The starting design is a 125-residue nanobody directed against a RelE/ParE family toxin from a type II toxin-antitoxin system of Nocardiopsis. Every effect on binding described here is a prediction drawn from modeled structures, and nothing has been measured. Residues are numbered sequentially along each chain, without an antibody numbering scheme.

Target sequence: MYKVDFDDVAKEQLRELPEHLRPPLAALMDLLELQPWSGAPYNRARPDANIRVHSLGEESQCSVIYLIVDHLELVEILRIIWVD

Starting nanobody: EVQLVESGGGLVQPGGSLRLSCAASGVTSEIVAMGWFRQAPGKGREFVATHLSYNGSSRTNYADSVKGRFTISRDNAGNSVYLQMNSLRAEDTAVYYCLFVTLVRSPFNTLYPYWGQGTQVTVSS

Structure prediction before any mutation:
Amino acid sequence: MYKVDFDDVAKEQLRELPEHLRPPLAALMDLLELQPWSGAPYNRARPDANIRVHSLGEESQCSVIYLIVDHLELVEILRIIWVD
Amino acid sequence: EVQLVESGGGLVQPGGSLRLSCAASGVTSEIVAMGWFRQAPGKGREFVATHLSYNGSSRTNYADSVKGRFTISRDNAGNSVYLQMNSLRAEDTAVYYCLFVTLVRSPFNTLYPYWGQGTQVTVSS
């Protein structure tokens, strides 16, 4: 089972995350611990790359960009970006 | 239209038990997580329990305050979630809300949250 960690930038973004996005983010963290490769490729030209993305909410209101480090069984959340 | 209906709340004495149910209708996308949150008067909405299921794997998580007393479960058809609450305490008094999270893979692998209307649980002598 993978561990989910946050990059320093993502930690700051998490502190400011709107409350309505916190429950789906928590569900995403659980999903990534079980199935890190469930996200879409960040770069569609490289569908097998280890940088992935999930969106949260309507119309991709929030994007969560993360890196999979398979040999450490680690997911690192790189960015949490949302549009108000 | 997705609708979630909670039931099973009520008044119970300390040490008692309740079982909450939440049924979803109108869901057309894969449900990857189901859970319960609660809100006491004058406080924010607090996490209670989740059950995540995806691609044959599953995981449950509980708030520390309810571990060993509450059990989340879901039916195999996947549209209902339950919370068995045992050894209830006065501090468990709150409105309990169910949460479903769906995944829509195209085009952005998007997680959508849906909330129920809430059911009151009151633990009092």
């Amino acid at each position: 089972m993978y561990k989910v960690d946050f990059d320093d930038v993502a930690k700051e973004q998490l502190r400011e995350l709107p409350e309505h996005l916190r429950p789906p983010l928590a569900a995403l963290m659980d999903l990534l611990e079980l199935q890190p490769w469930s996200g879409a490729p960040y770069n569609r030209a490289r569908p097998d790359a280890n940088i992935r993305v999930h969106s949260l909410g309507e119309e991709s209101q929030c994007s969560v960009i993360y890196l999979i480090v398979d040999h450490l069984e680690l997911v690192e959340i790189l960015r949490i970006i949302w549009v108000d | 239209e997705v609708q979630l209906v909670e039931s099973g709340g009520g008044l119970v004495q300390p040490g008692g038990s309740l079982r909450l149910s939440c049924a979803a209708s109108g869901v057309t996308s894969e449900i990857v997580a189901m859970g319960w949150f609660r809100q006491a008067p004058g406080k924010g909405r607090e996490f209670v329990a989740t059950h995540l299921s995806y691609n044959g794997s599953s995981r449950t998580n509980y708030a520390d305050s309810v571990k060993g007393r509450f059990t989340i479960s879901r039916d195999n058809a996947g549209n209902s979630v339950y919370l068995q609450m045992n050894s209830l305490r006065a501090e468990d008094t709150a409105v309990y809300y169910c949460l479903f999270v769906t995944l829509v893979r195209s085009p952005f692998n998007t997680l959508y949250p849906y909330w129920g209307q809430g059911t009151q649980v009151t633990v009092s002598s």

The nanobody lies across a helical stretch of the target and a neighboring strand. CDR2 covers target Asp30 to Ser38, while CDR3 pairs its backbone with target Ser55 and Gly57. From the framework, Phe37 and Trp115 rest on target Pro23. Each step substitutes nanobody residues in the baseline, the best design up to that point.

## Step 1: Y54S

For the Y54S variant, the predicted strength of binding shrinks sharply. In CDR2, Tyr54 lies against target Leu31, Gln35 and Ser38, and with serine the nanobody finds no reliable placement. So short a side chain probably cannot span the surface that the ring covers.

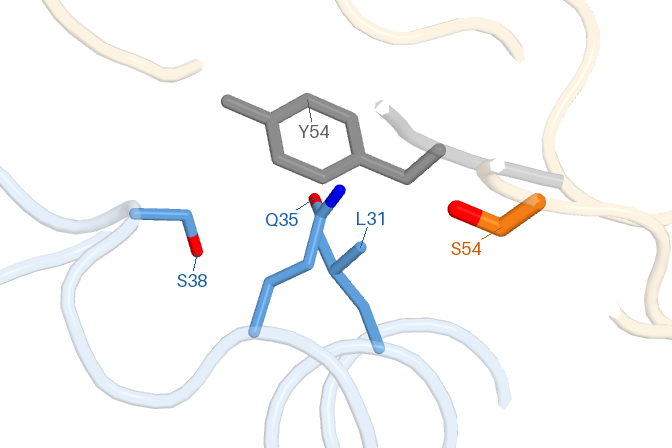
Y54S beside target Leu31, Gln35 and Ser38, with the old side chain gray, the new one orange and target residues blue. Here and below, any dashes link polar atoms that lie close in one sampled model; a bond that most other predictions lack is treated as absent in the text.

## Step 2: T110I

Against the baseline, the T110I variant loses on predicted affinity. Thr110 in CDR3 contacts target Ser55 and Leu56, whereas the isoleucine variant has no well-defined binding mode. Trading a hydroxyl for hydrocarbon may suit this partly polar site poorly.

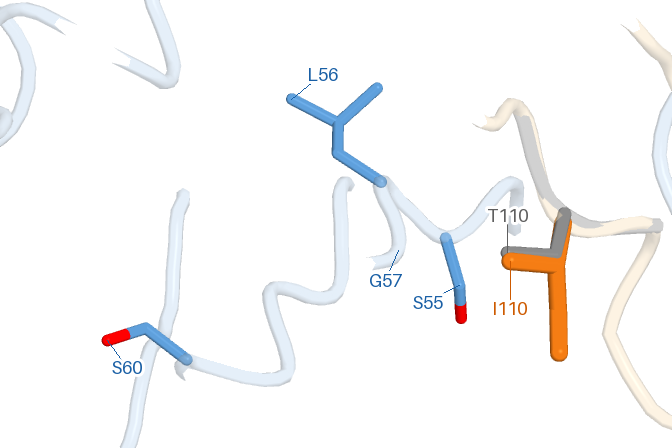
T110I with target Ser55, Leu56, Gly57 and Ser60.

## Step 3: S57G

If S57G is applied, binding is expected to fall steeply. Ser57 in CDR2 rests on target Leu34, and the position of the variant is uncertain. Glycine removes that side chain and may also loosen the loop.

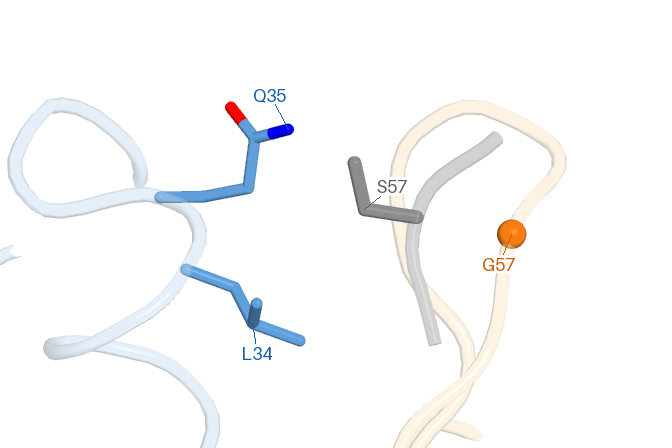
S57G overlaid on the baseline pose, near target Leu34 and Gln35.

## Step 4: Y112Q

The modeled interface after Y112Q is plausibly much more stable. Glutamine in CDR3 touches target Gly57 and Glu58, just as tyrosine does, while the nanobody's Arg59 shifts its packing from target Leu34 to Asp30 and Glu33. These contacts hardly explain so large a gain, though a flexible amide may suit the acidic loop better than a ring. Y112Q enters the baseline.

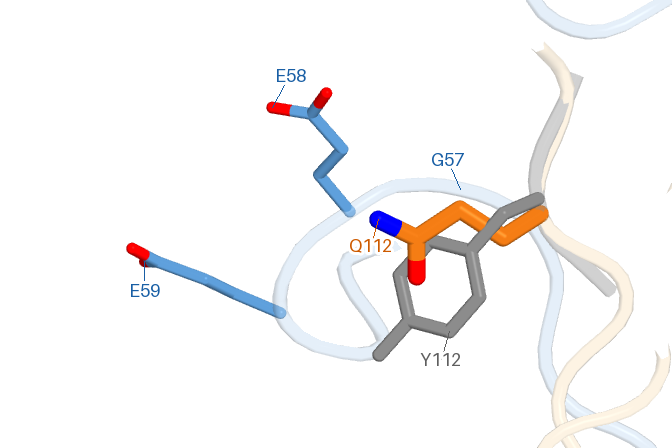
Y112Q with target Gly57, Glu58 and Glu59.

## Step 5: F108S and Q112G

With F108S and Q112G together, predicted binding weakens greatly. In the baseline CDR3, Phe108 touches target Val53 and pairs its backbone with target Ser55, while Gln112 meets target Gly57 and Glu58. The variant cannot be placed reliably, and either truncation could be responsible.

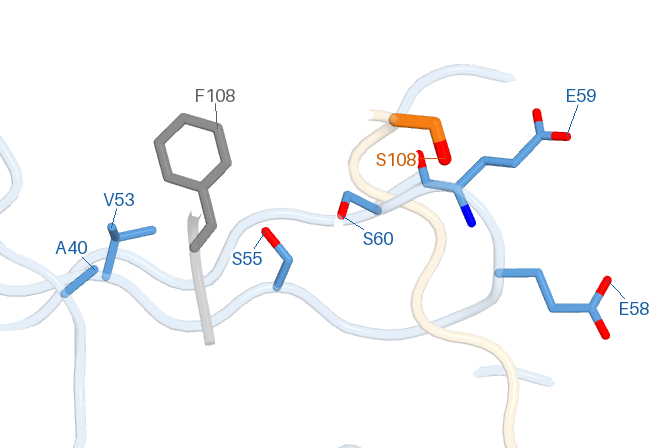
F108S overlaid on the baseline pose, near target Val53 and Ser55.

## Step 6: N109W

The N109W variant loses heavily to the baseline on computed affinity. Asn109 in CDR3 hydrogen-bonds to the backbone of target Ser38, and its own backbone bonds to target His54. Tryptophan leaves no convincing complex, probably because an indole is too bulky for this polar niche.

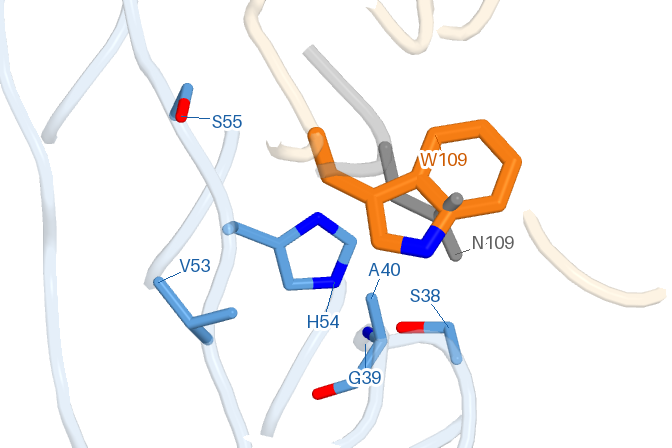
N109W overlaid on the baseline pose, near target Ser38, Gly39, Ala40 and His54.

## Step 7: Y54H and Q112Y

If Y54H and Q112Y are applied, predicted binding goes far down. Tyr54 covers target Leu31, Gln35 and Ser38, and Gln112 adjoins target Gly57 and Glu58, but the variant has no settled orientation. Because Q112Y undoes step 4, the histidine cannot be judged separately.

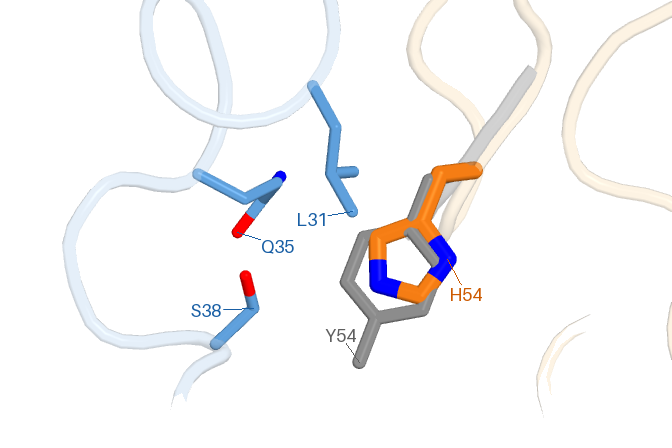
Y54H with target Leu31, Gln35 and Ser38.

## Step 8: A33F

After A33F, the modeled interface is plausibly more stable. Ala33 in CDR1 only grazes target Ala27, whereas phenylalanine packs against it. The ring seems to fill spare room over the helix, outweighing the contacts lost between Leu52 and target Ala27 and between Gln112 and target Gly57. A33F is carried forward.

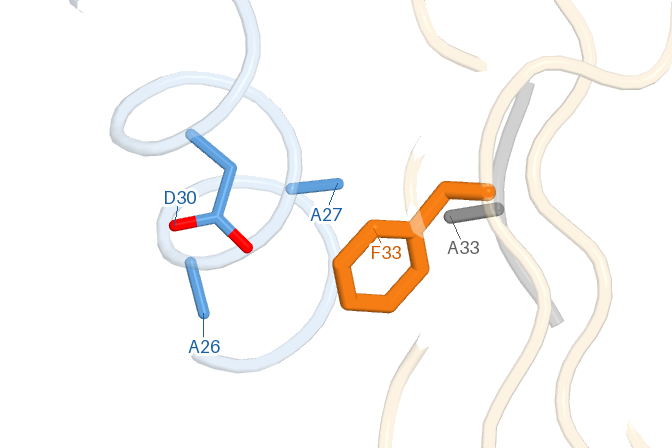
A33F with target Ala26, Ala27 and Asp30.

## Step 9: T110V

For T110V, the computed strength of binding declines. In this baseline, Thr110 touches target Ser55 and hydrogen-bonds to target Ser60. Valine has nearly the same shape and keeps the first contact but cannot form the bond, which suggests that polarity matters here.

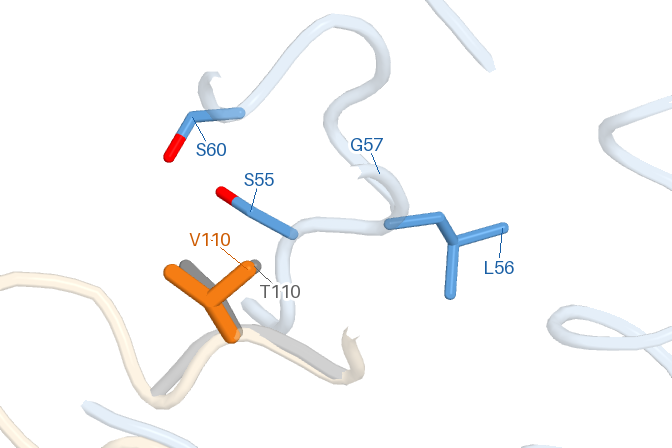
T110V with target Ser55, Leu56, Gly57 and Ser60.

## Step 10: T50V and Y54H

The variant carrying T50V and Y54H falls far behind the baseline in predicted affinity. Within CDR2, Thr50 just brushes target Asp30, while Tyr54 spans target Leu31, Gln35 and Ser38. No dependable complex emerges. Losing the broader tyrosine contact is a likely cause, but the pairing leaves this unproven.

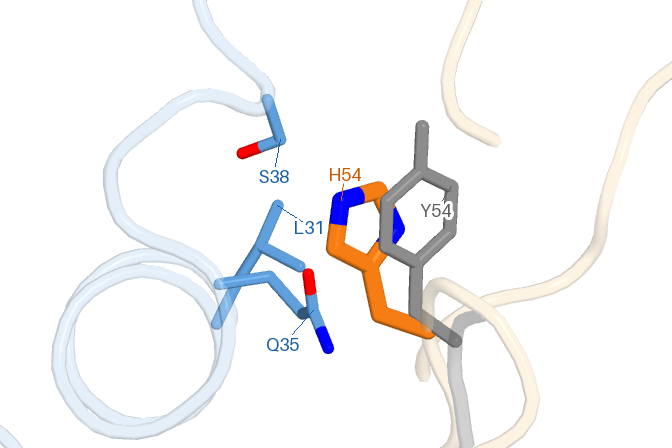
Y54H overlaid on the baseline pose, near target Leu31, Gln35 and Ser38.

## Step 11: F33I and Y54L

Applying F33I and Y54L is expected to lower binding sharply. Both exchange a ring for a branched aliphatic group, one over target Ala27 and the other over target Leu31, Gln35 and Ser38. The resulting placement is unreliable, so hydrophobicity alone appears insufficient at one or both positions.

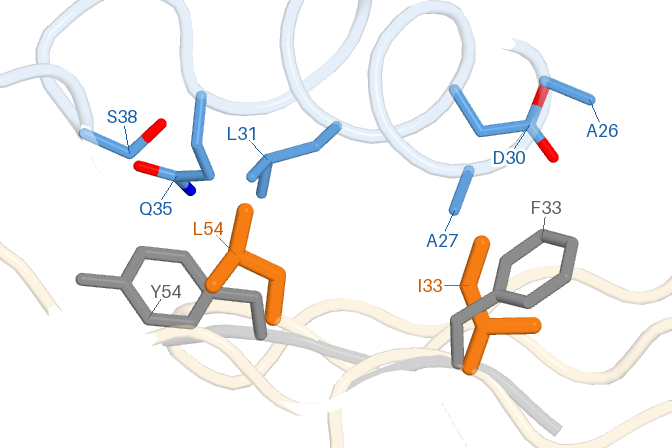
F33I and Y54L overlaid on the baseline pose, near target Ala27, Leu31, Gln35 and Ser38.

## Step 12: N55D

The modeled interface after N55D is plausibly about as stable as before. Asn55 in CDR2 touches and hydrogen-bonds to target Gln35, which aspartate scarcely reaches. That bond apparently contributes little, and the baseline is unchanged.

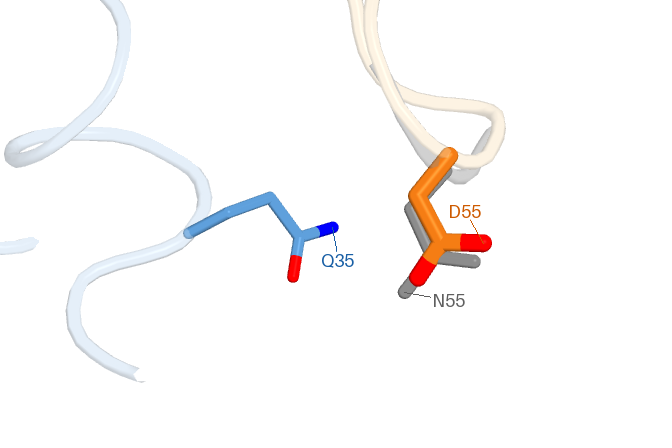
N55D with target Gln35.

## Step 13: N55Q and T110N

With N55Q and T110N, the predicted strength of binding grows. Gln55 gives up the hydrogen bond to target Gln35 and makes only glancing contact. Asn110 keeps threonine's bond to target Ser60, adds bonds to target Ser55 and the backbone of Leu56 and Gly57, and packs more broadly. Nearby, Pro113 gains contact with target Gly57 and Glu58.

An amide both donates and accepts hydrogen bonds, so this network is the likelier source of the gain, although neither substitution is tested alone. Both join the baseline.

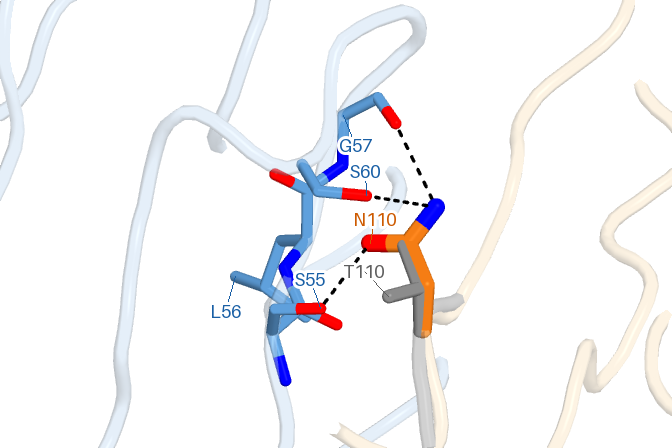
T110N with target Ser55, Leu56, Gly57 and Ser60.

## Step 14: T50Y

Against the baseline, T50Y loses by a wide margin on predicted affinity. Tyrosine packs against and hydrogen-bonds to target Asp30, which threonine hardly reaches. However, the framework's Asn61 loses its own bond to that aspartate, and Ser57 leaves target Leu34. Despite some new contacts elsewhere, the ring seems to displace better interactions than it supplies.

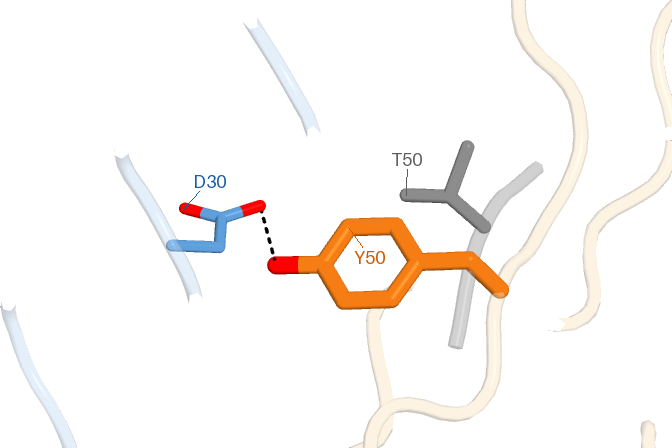
T50Y with target Asp30.

## Step 15: P113H

If P113H is applied, computed binding drops steeply. Pro113 in CDR3 bridges target Pro24, Gly57 and Glu58, while histidine retains only Pro24. Among other shifts, Asn110 loses its hold on target Leu56, and Ser57 its bond to target Gln35. Proline's rigidity may keep the loop in register.

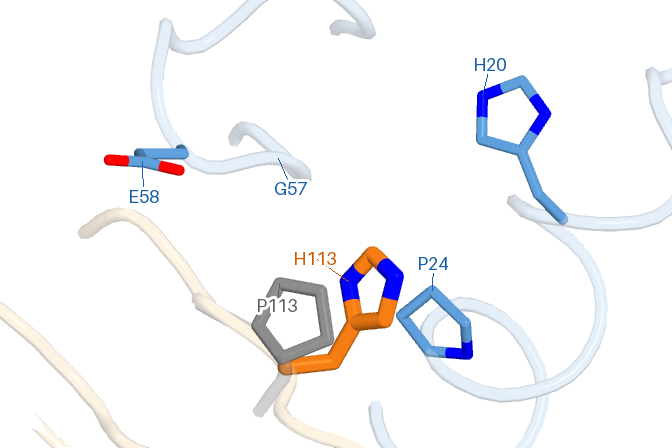
P113H with target His20, Pro24, Gly57 and Glu58.

## Step 16: N109S

After N109S, the modeled interface is plausibly far less stable. Serine preserves the hydrogen bonds to target Ser38 and His54, and even adds backbone pairing with target Ser55, but no longer touches target Ala40. Meanwhile, Phe108 loses its pairing with target Ser55, and Asn110 and Pro113 each lose a packing contact. Together with step 6, this suggests a niche closely matched to asparagine.

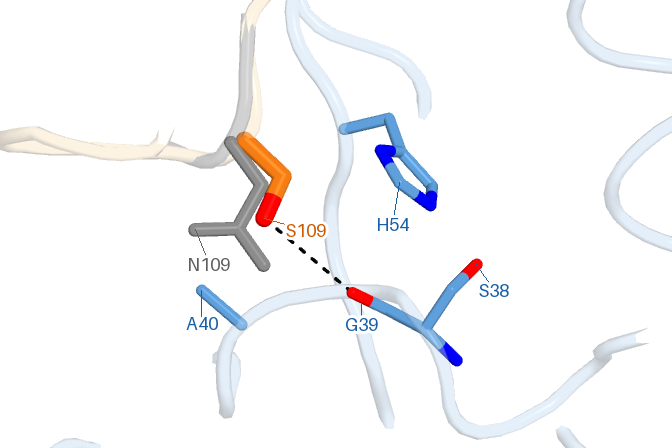
N109S with target Ser38, Gly39, Ala40 and His54.

## Step 17: V101K

For V101K, the expected strength of binding shrinks greatly. Val101 in CDR3 sits on target Ala27, and the lysine variant has no trustworthy placement. A long, charged side chain is probably costly to bury against this nonpolar patch.

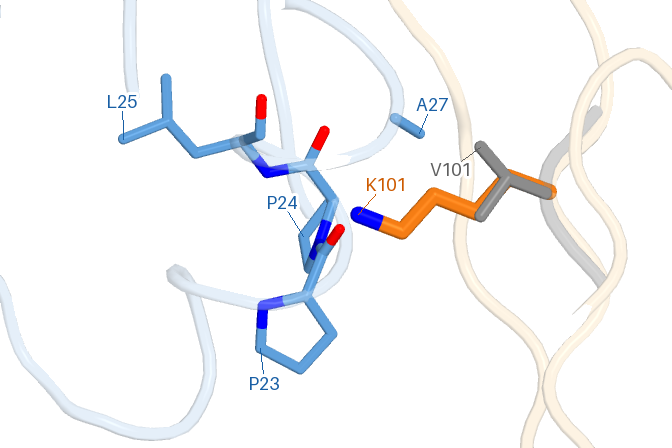
V101K overlaid on the baseline pose, near target Pro23, Pro24, Leu25 and Ala27.

## Step 18: F108Q

The F108Q variant roughly ties with the baseline on predicted affinity. Glutamine keeps the backbone pairing with target Ser55, packs against target Val53 and Ser55, and hydrogen-bonds to target Ser63. Contacts lost from Asn110 to target Leu56, and from Gln112 and Pro113 to target Glu58, may offset these gains. The baseline retains Phe108.

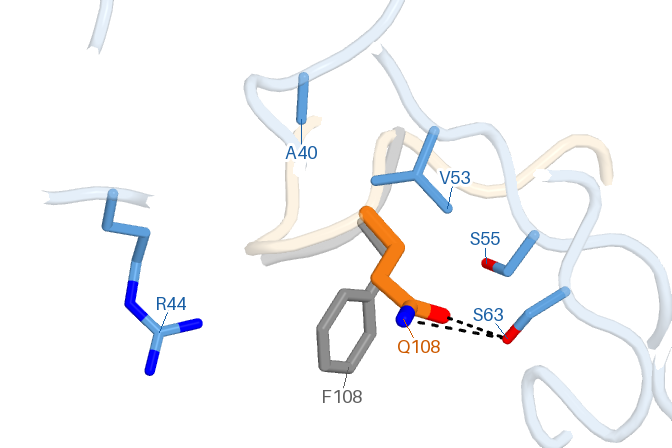
F108Q with target Val53, Ser55 and Ser63.

## Step 19: N110D

With N110D applied, binding is predicted to go down sharply. Aspartate still bonds to target Ser55 but loses the bonds to target Ser60 and the backbone of Leu56 and Gly57. A new bond from Gln112 to the backbone of target Gly57 does not compensate. The carboxylate lacks asparagine's hydrogen-bond donor and may also be repelled by target Glu58 and Glu59.

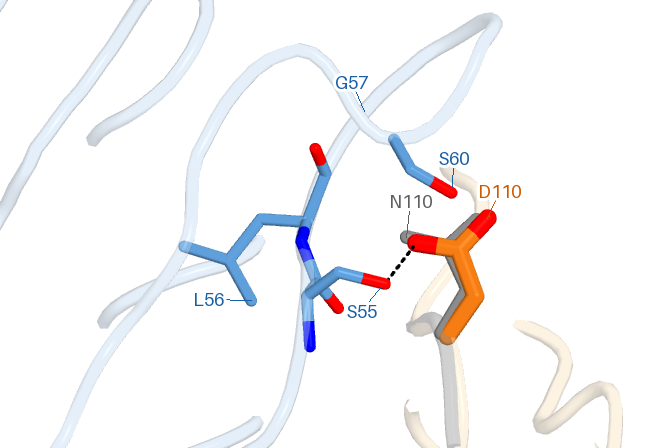
N110D with target Ser55, Leu56, Gly57 and Ser60.

## The resulting design

The best design is that of step 13, carrying A33F, N55Q, T110N and Y112Q. Its interface is modeled with confidence, and it is predicted to bind far better than the starting nanobody.

Final nanobody: EVQLVESGGGLVQPGGSLRLSCAASGVTSEIVFMGWFRQAPGKGREFVATHLSYQGSSRTNYADSVKGRFTISRDNAGNSVYLQMNSLRAEDTAVYYCLFVTLVRSPFNNLQPYWGQGTQVTVSS

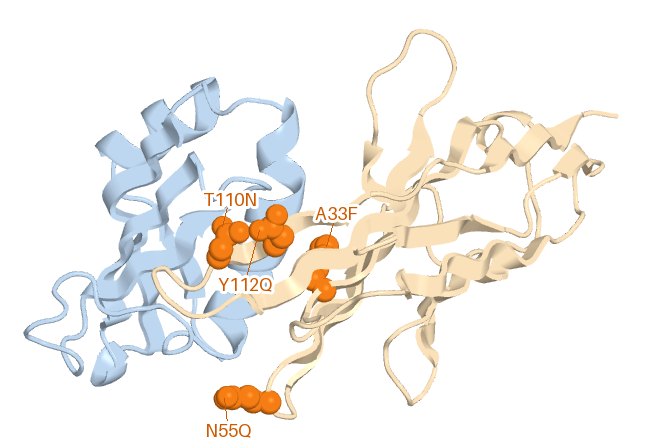
The final complex, with the target pale blue, the nanobody pale orange and the side chains that differ from the start as orange spheres.

Over the target's helical surface, the predictions favor close, largely nonpolar packing: Phe33 and Val101 on target Ala27, and Tyr54 on target Leu31 and Gln35. Ser57 is worth keeping beside target Leu34, as is a small residue at nanobody position 50, which leaves target Asp30 available to Asn61.

Along the target's strand and the loop that follows, they favor backbone pairing supported by neutral amides. Asn109 fits beside target Ser38, Asn110 links target Ser55 to Ser60, and Gln112 meets target Glu58, with Pro113 packed alongside. Nanobody positions 55 and 108 allow some variation.

The predictions disfavor replacing Tyr54 or Pro113, shortening Ser57, putting lysine at 101, making position 109 much larger or smaller, and placing a hydrophobic or acidic side chain at 110.